Mutating a minibinder against a cyanobacterial HTH domain

A tyrosine on a loop near the N terminus was the landmark of this site, a large aromatic ring at one end of a mostly hydrophobic surface with some acidic residues. It belonged to the target, an HTH cro/C1-type domain-containing protein from Cyanophyceae, of which the sequence here may be a single domain.

Target sequence: MILFKYPLSGIDLLRALMDELSLKQKDLVPIFKTESIVSAILNGQRKFTVEHIEKLADFFHISPAAFFS

Starting minibinder, 82 residues: SPIERAKALIEMIKYYQEKSPDPRAVYRLAKWLYKSLEEMEEHGIDVKEVKKLKKQVKKLMKKAKKDIKKLEKKEKKKGKKQ

A model of the two together, with the target as the first chain:
């Protein structure tokens, strides 16, 4: 559990961005290929690859450094 | 690190203000970041740097509020009927 609201991991950051920007899992399909994979990543069953981080950084217009743990 | 994430988010918010201005979304994101920085400060995490970043985010929030007021004036003008 996060001790405070600030995201502690790249997955925590992704969740926060989805909430604040009102994004659904289907909006991430271009990055992760399927909603099943999106769900697995958000549940912690799969980890980000470097390719995922590059695509996320491009999608959000943010430095890739934001998603590295 | 939380500080590097906060810096990256500040640059992202600046980008959104310049390139794709949805000032309501920008305000929500900046406010969320400001609250996150307040919690970091409250827990003693990098307080000196956090205070610097809070000042930057406050400016982004003020800018977003101005942009929201401009958008509301445009919406009122478009919504007027004779």
């Amino acid at each position: 559990m996060i001790l405070f609201k600030y995201p502690l991991s790249g997955i925590d950051l992704l969740r926060a961005l989805m909430d604040e920007l009102s994004l659904k899992q289907k909006d991430l399909v271009p990055i992760f290929k399927t909603e099943s994979i999106v769900s697995a990543i958000l549940n912690g069953q799969r980890k980000f690859t470097v390719e995922h981080i590059e695509k996320l950084a491009d999608f959000f217009h943010i430095s890739p450094a934001a998603f590295f743990s | 690190s939380p500080i590097e994430r906060a810096k990256a988010l500040i640059e992202m918010i600046k980008y959104y203000q310049e390139k794709s201005p949805d000032p309501r979304a920008v305000y929500r994101l900046a406010k969320w970041l400001y609250k996150s920085l307040e919690e970091m400060e409250e827990h003693g995490i990098d307080v000196k740097e956090v205070k610097k970043l809070k000042k930057q985010v406050k400016k982004l929030m003020k800018k977003a509020k101005k942009d929201i007021k401009k958008l509301e004036k445009k919406e009122k003008k478009k919504g007027k009927k004779q």

All structures were computed, and every effect on binding is an estimate drawn from them that has not been tested at the bench.

In the starting model, the binder's first helix lay across target L13, L17, I62 and A66, while its second met target F4, Y6, P7, A16 and E20. Each candidate was made from, and compared with, the best design so far, called the template. Mutations always refer to the binder.

1. L29->E together with L33->Q gave a far poorer predicted binder. Both positions were on helix 2, where L29 had rested against target E20 and L33 had no consistent partner. The candidate could not be placed reliably on the target. A glutamate facing target E20 would plausibly be repelled, and both mutations removed hydrophobic surface, but their effects could not be separated.

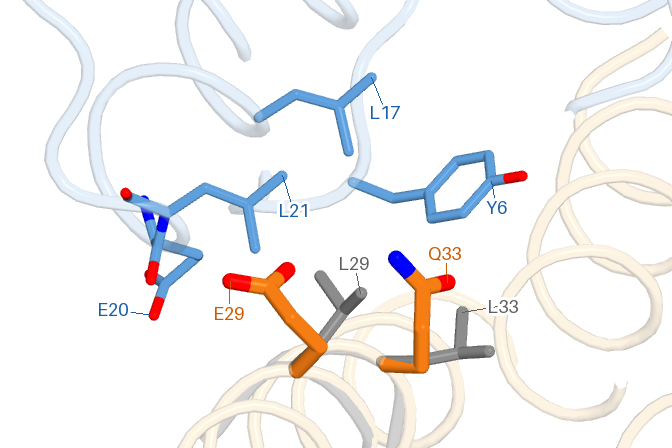
L29->E and L33->Q laid onto the template's pose near target Y6, L17, E20 and L21, with old side chains in gray, new ones in orange and target residues in blue. These views use one predicted model apiece and draw its polar contacts as dashes; the text counts only contacts that most of the models share.

2. H43->T came out behind in the prediction. Neither histidine nor threonine at this helix 2 position kept up a contact with the target, so the contacts did not explain the loss. The starting design remained the template.

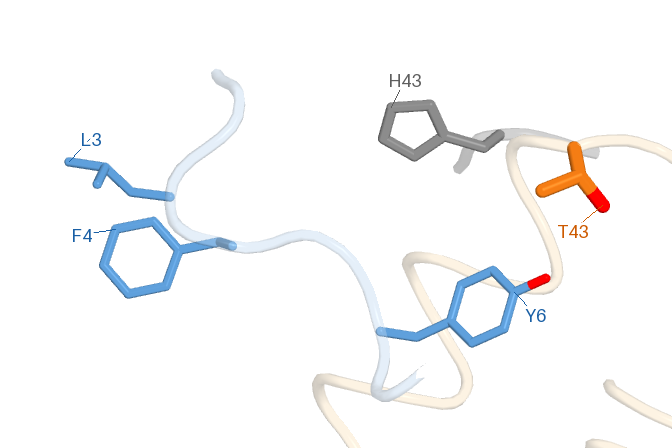
H43->T, shown with target L3, F4 and Y6.

3. With W32->L, the modelled interface deteriorated. The tryptophan on helix 2 had spanned target P7 in the loop and target A16 in a helix, and the leucine version had no dependable binding pose. Leucine is hydrophobic too, but it probably lacked the reach and broad face of the indole ring.

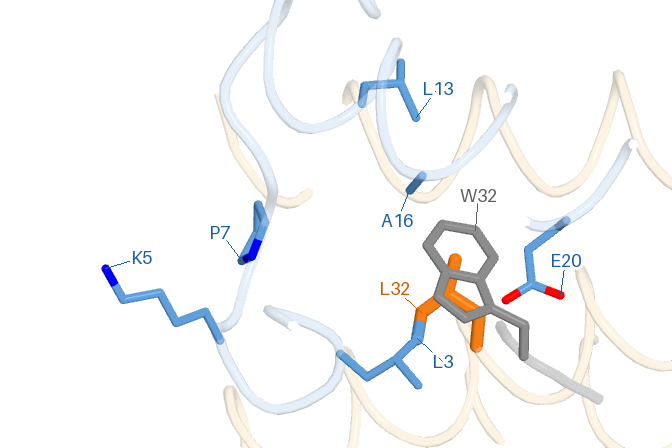
W32->L among target L3, K5, P7, L13, A16 and E20.

4. The pair Y15->P and E39->W was predicted to impair binding severely. Binder Y15 on helix 1 had leaned on target H61, and E39 on helix 2 on target F4, whereas the candidate's placement was uncertain. Proline was the natural suspect, since it lacks the backbone NH that a helix uses for hydrogen bonding, though the bulky tryptophan may also have contributed.

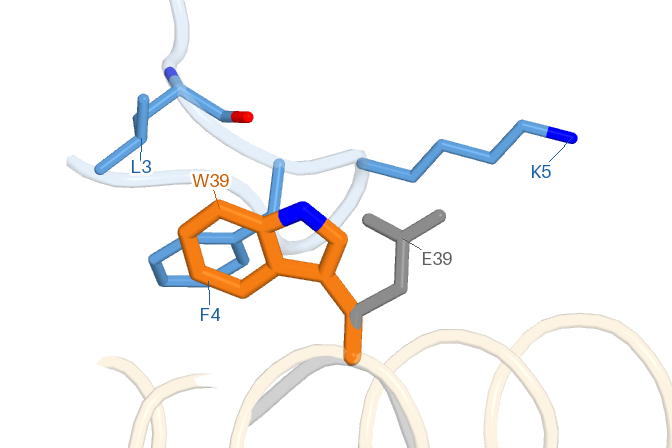
E39->W laid onto the template's pose beside target L3, F4 and K5.

5. Y16->H made a poorer predicted binder. On helix 1, the tyrosine had hydrogen bonded to the backbone of target F60 and lain against target H61. With histidine, the model found no convincing arrangement of the complex. The smaller, more polar ring may have been a poor match for this largely nonpolar edge of the site.

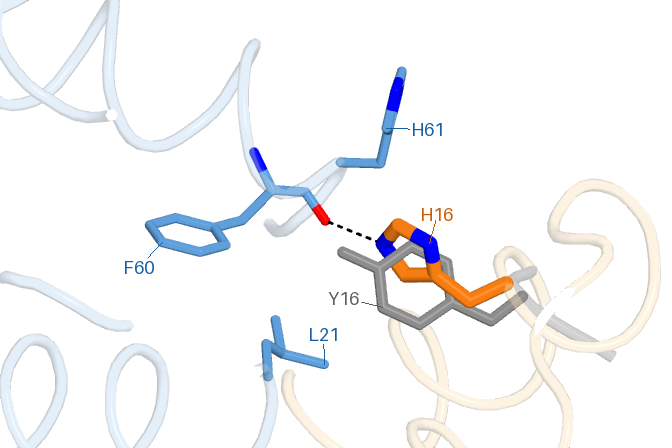
Y16->H next to target L21, F60 and H61.

6. Combining Y16->M with E39->M improved the modelled interface greatly, and this candidate became the template. Binder M16 gave up the tyrosine's contacts with target F60 and H61 and only grazed target L21. Binder M39 brushed target F4, K5 and P7, where the glutamate had packed against F4. Elsewhere, binder P2 and R5 gained contact with target L8, and R5 also with target G10, while binder L9 lost target I62 and binder M40 lost target Y6. Such light methionine contacts hardly accounted for the gain, but flexible, uncharged side chains may have let the target's N-terminal loop settle differently against the binder. Neither mutation was tried alone, so the credit belonged to the pair.

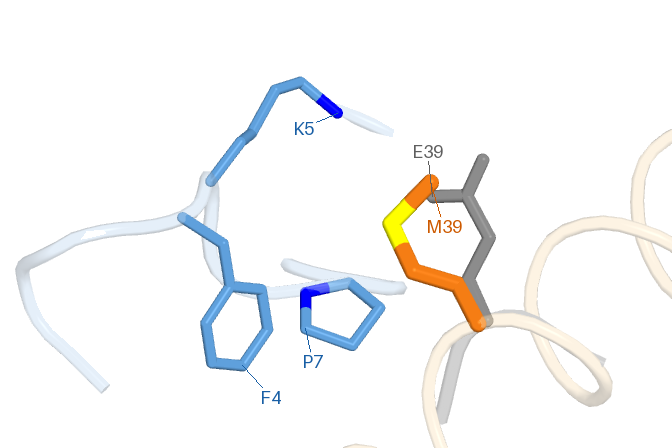
E39->M with target F4, K5 and P7, the earlier binder laid onto the candidate's pose.

7. R28->E fell far behind in the prediction. In the template, this helix 2 arginine formed a salt bridge with target E20, packed against it and hydrogen bonded to its backbone. The glutamate still touched target E20, but now brought negative charges close together. Trading attraction for repulsion was the likely cause.

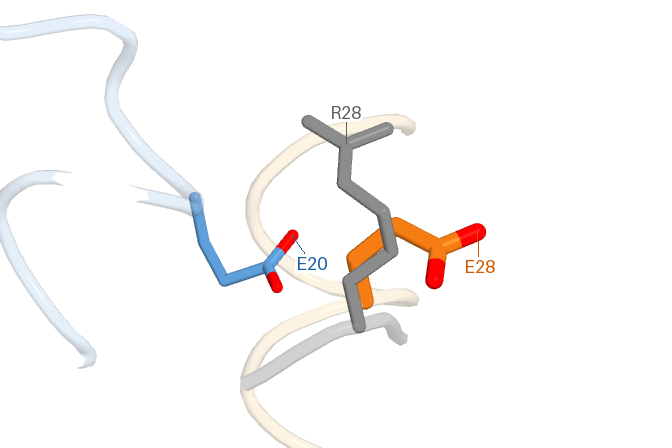
R28->E opposite target E20.

8. A6->Y was predicted to impair binding strongly. The alanine on helix 1 had only skimmed target L8, and the tyrosine made merely glancing contact with target Y6 and L8. Binder M40 regained target Y6, but binder P2, R5 and W32 lost their contacts with target L8, G10 and D12, respectively. The ring seemed to disturb the fit around the loop while adding little packing of its own.

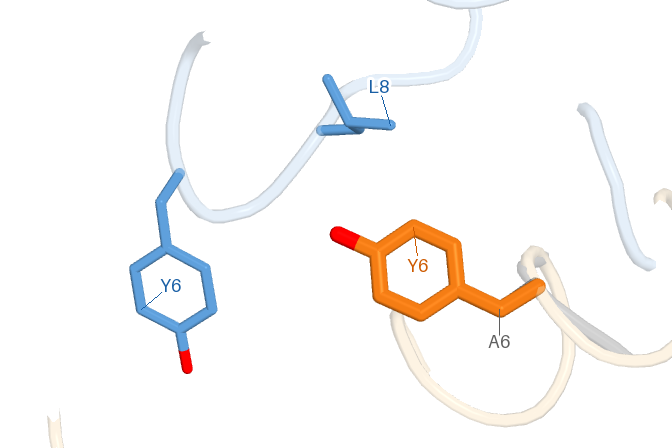
Binder A6->Y beside target Y6 and L8.

9. After W32->I, the modelled interface deteriorated sharply. In this template the tryptophan lay against target L8, D12, L13 and A16, and the isoleucine candidate had no well-defined pose. As with leucine earlier, a smaller aliphatic side chain apparently could not bridge the target's loop and helix the way the indole did.

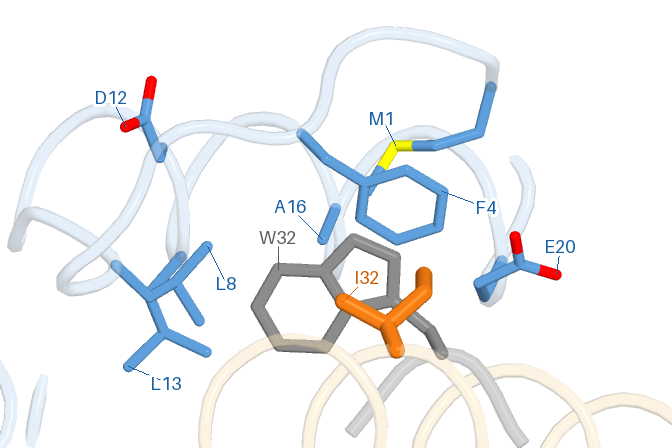
W32->I with target M1, F4, L8, D12, L13, A16 and E20.

10. H43->T, now made on the template carrying M16 and M39, gave a better predicted binder and was kept. Here the histidine had been in contact with target F4, and the threonine sat against target Y6 instead. Binder M40 also picked up target Y6, while binder P2 let go of target L8. The smaller side chain may have allowed helix 2 to close around the target's tyrosine. The same mutation had come out behind in candidate 2, where the position had no regular partner, so a rejected mutation can deserve another look once the interface has shifted.

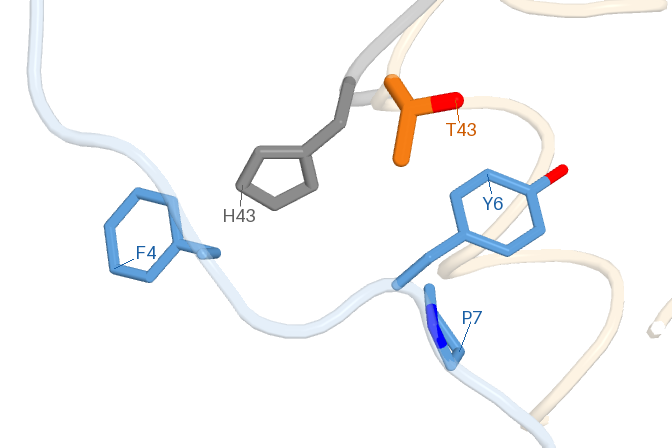
H43->T near target F4, Y6 and P7.

11. E4->N was predicted to impair binding. Neither residue at this early helix 1 position engaged the target consistently, leaving the contacts with no explanation to offer. One possibility was a less stable helix, since asparagine is a weaker helix former than glutamate.

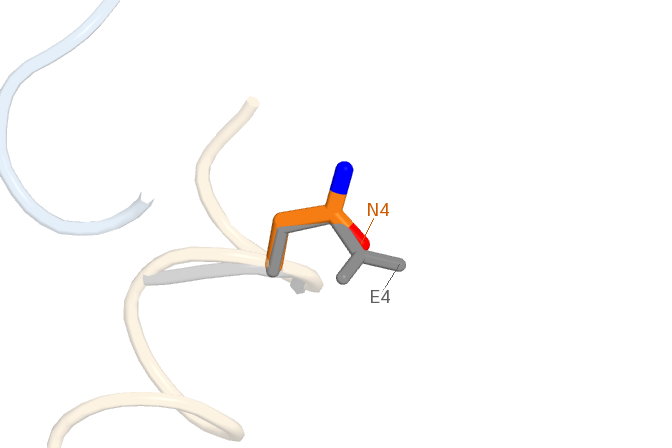
E4->N, with no target residue near enough to be drawn.

12. I13->L came out ahead in the prediction and was carried forward. This helix 1 position had no lasting contact with the target before or after, and the only change was that binder M12 stopped touching target F60, which did not explain the gain. Leucine generally suits a helix better than the beta-branched isoleucine, so the benefit may have arisen within the binder's own fold.

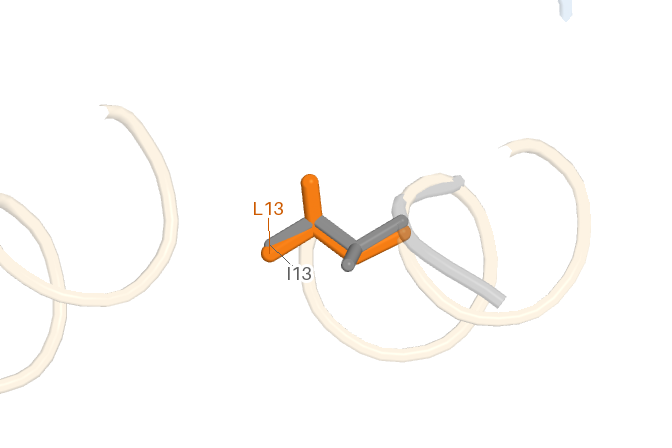
Binder I13->L, with no target residue in drawing range.

13. A8->Q produced a much poorer predicted binder. The alanine's methyl group on helix 1 had nestled against target I62 and A66, and with glutamine the binder could not be positioned with any certainty. The two surfaces probably approached too closely there to admit a longer side chain.

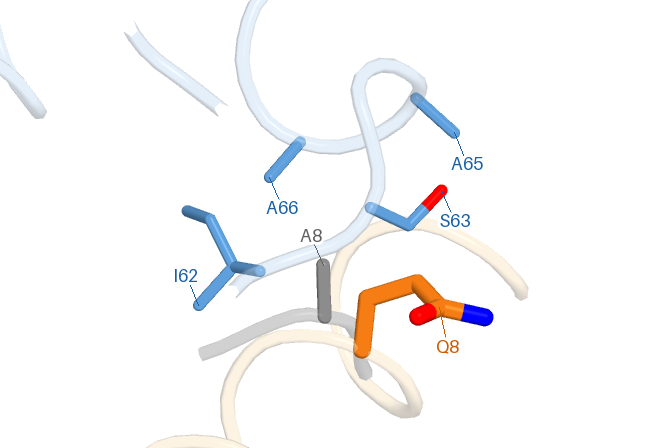
A8->Q facing target I62, S63, A65 and A66.

14. With R5->I, the modelled interface deteriorated badly. This helix 1 arginine had hydrogen bonded to the backbone of target L8, A66 and F68 while lying along target L8, S9, G10, L13 and A66, linking the N-terminal loop to the C-terminal end of the site. No trustworthy pose emerged with isoleucine. Its short side chain cannot donate hydrogen bonds, which most likely explained the loss.

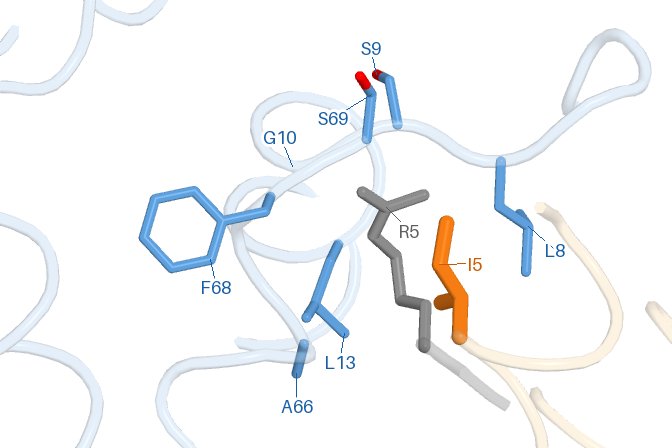
R5->I surrounded by target L8, S9, G10, L13, A66, F68 and S69.

15. A8->W landed far behind in the prediction. Once again the alanine's fit against target I62 and A66 gave way to an unsettled complex. Polar glutamine and aromatic tryptophan had now fared alike, which pointed to size as the constraint at this position.

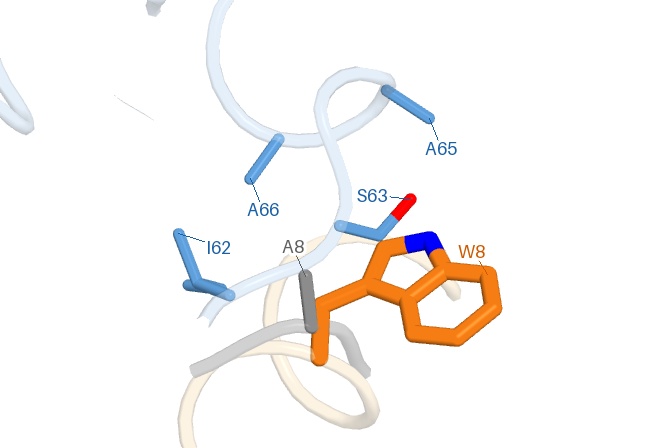
A8->W alongside target I62, S63, A65 and A66.

16. L33->I was predicted to impair binding heavily, and the template stayed unchanged. The leucine on helix 2 had packed against target L8, whereas its isomer left the binding mode unresolved. Moving the branch closer to the backbone may have spoiled that fit or the helix beneath it. Hydrophobicity alone was apparently not enough.

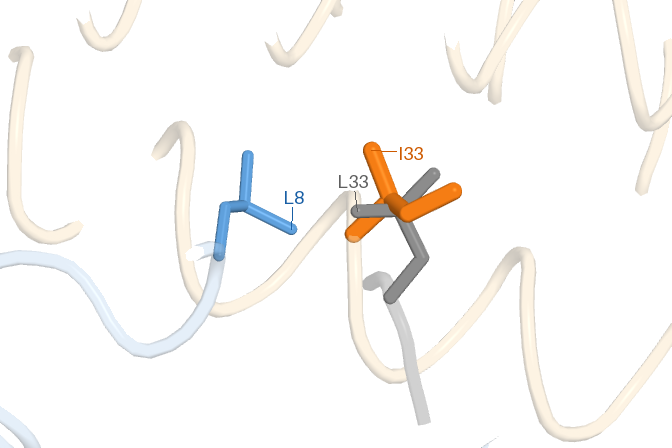
L33->I beside target L8.

The best design overall was candidate 12, which carried I13->L, Y16->M, E39->M and H43->T. It was a far better predicted binder than the starting design, and its interface was modelled with confidence.

Final sequence: SPIERAKALIEMLKYMQEKSPDPRAVYRLAKWLYKSLEMMEETGIDVKEVKKLKKQVKKLMKKAKKDIKKLEKKEKKKGKKQ

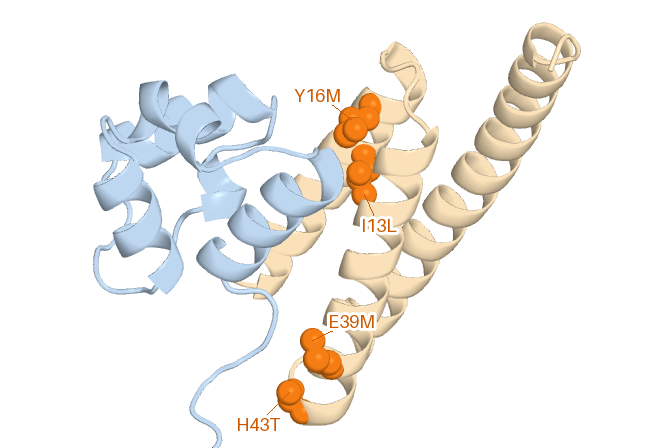
The whole final complex, with the target in pale blue, the binder in pale orange and the side chains that differ from the start as orange spheres.

On helix 1, the predictions favored an arginine at binder position 5, able to reach backbone groups from both ends of the target chain, and a small alanine at position 8 against target I62 and A66. Binder L9 and M12 covered target L13, L17 and I62, although neither was varied, and binder Y15 rested on target H61.

On helix 2, they favored a positive residue at binder position 28 facing target E20, a tryptophan at 32 across target L8, D12, L13 and A16, and a leucine at 33 against target L8. Binder L29 covered target A16, L17, E20 and L21, but was only ever changed as part of a pair. Target Y6 was met by binder P2, M40, T43 and I45. Methionines at binder positions 16 and 39 were favored together, threonine at 43 only once they were present, and leucine at 13 despite having no steady target partner.

The predictions argued against an acidic side chain facing target E20, added bulk at binder positions 6 and 8, and smaller aliphatic replacements for binder R5 or W32. They also disfavored histidine at binder position 16, asparagine at 4, isoleucine at 33 and, less certainly, proline within helix 1.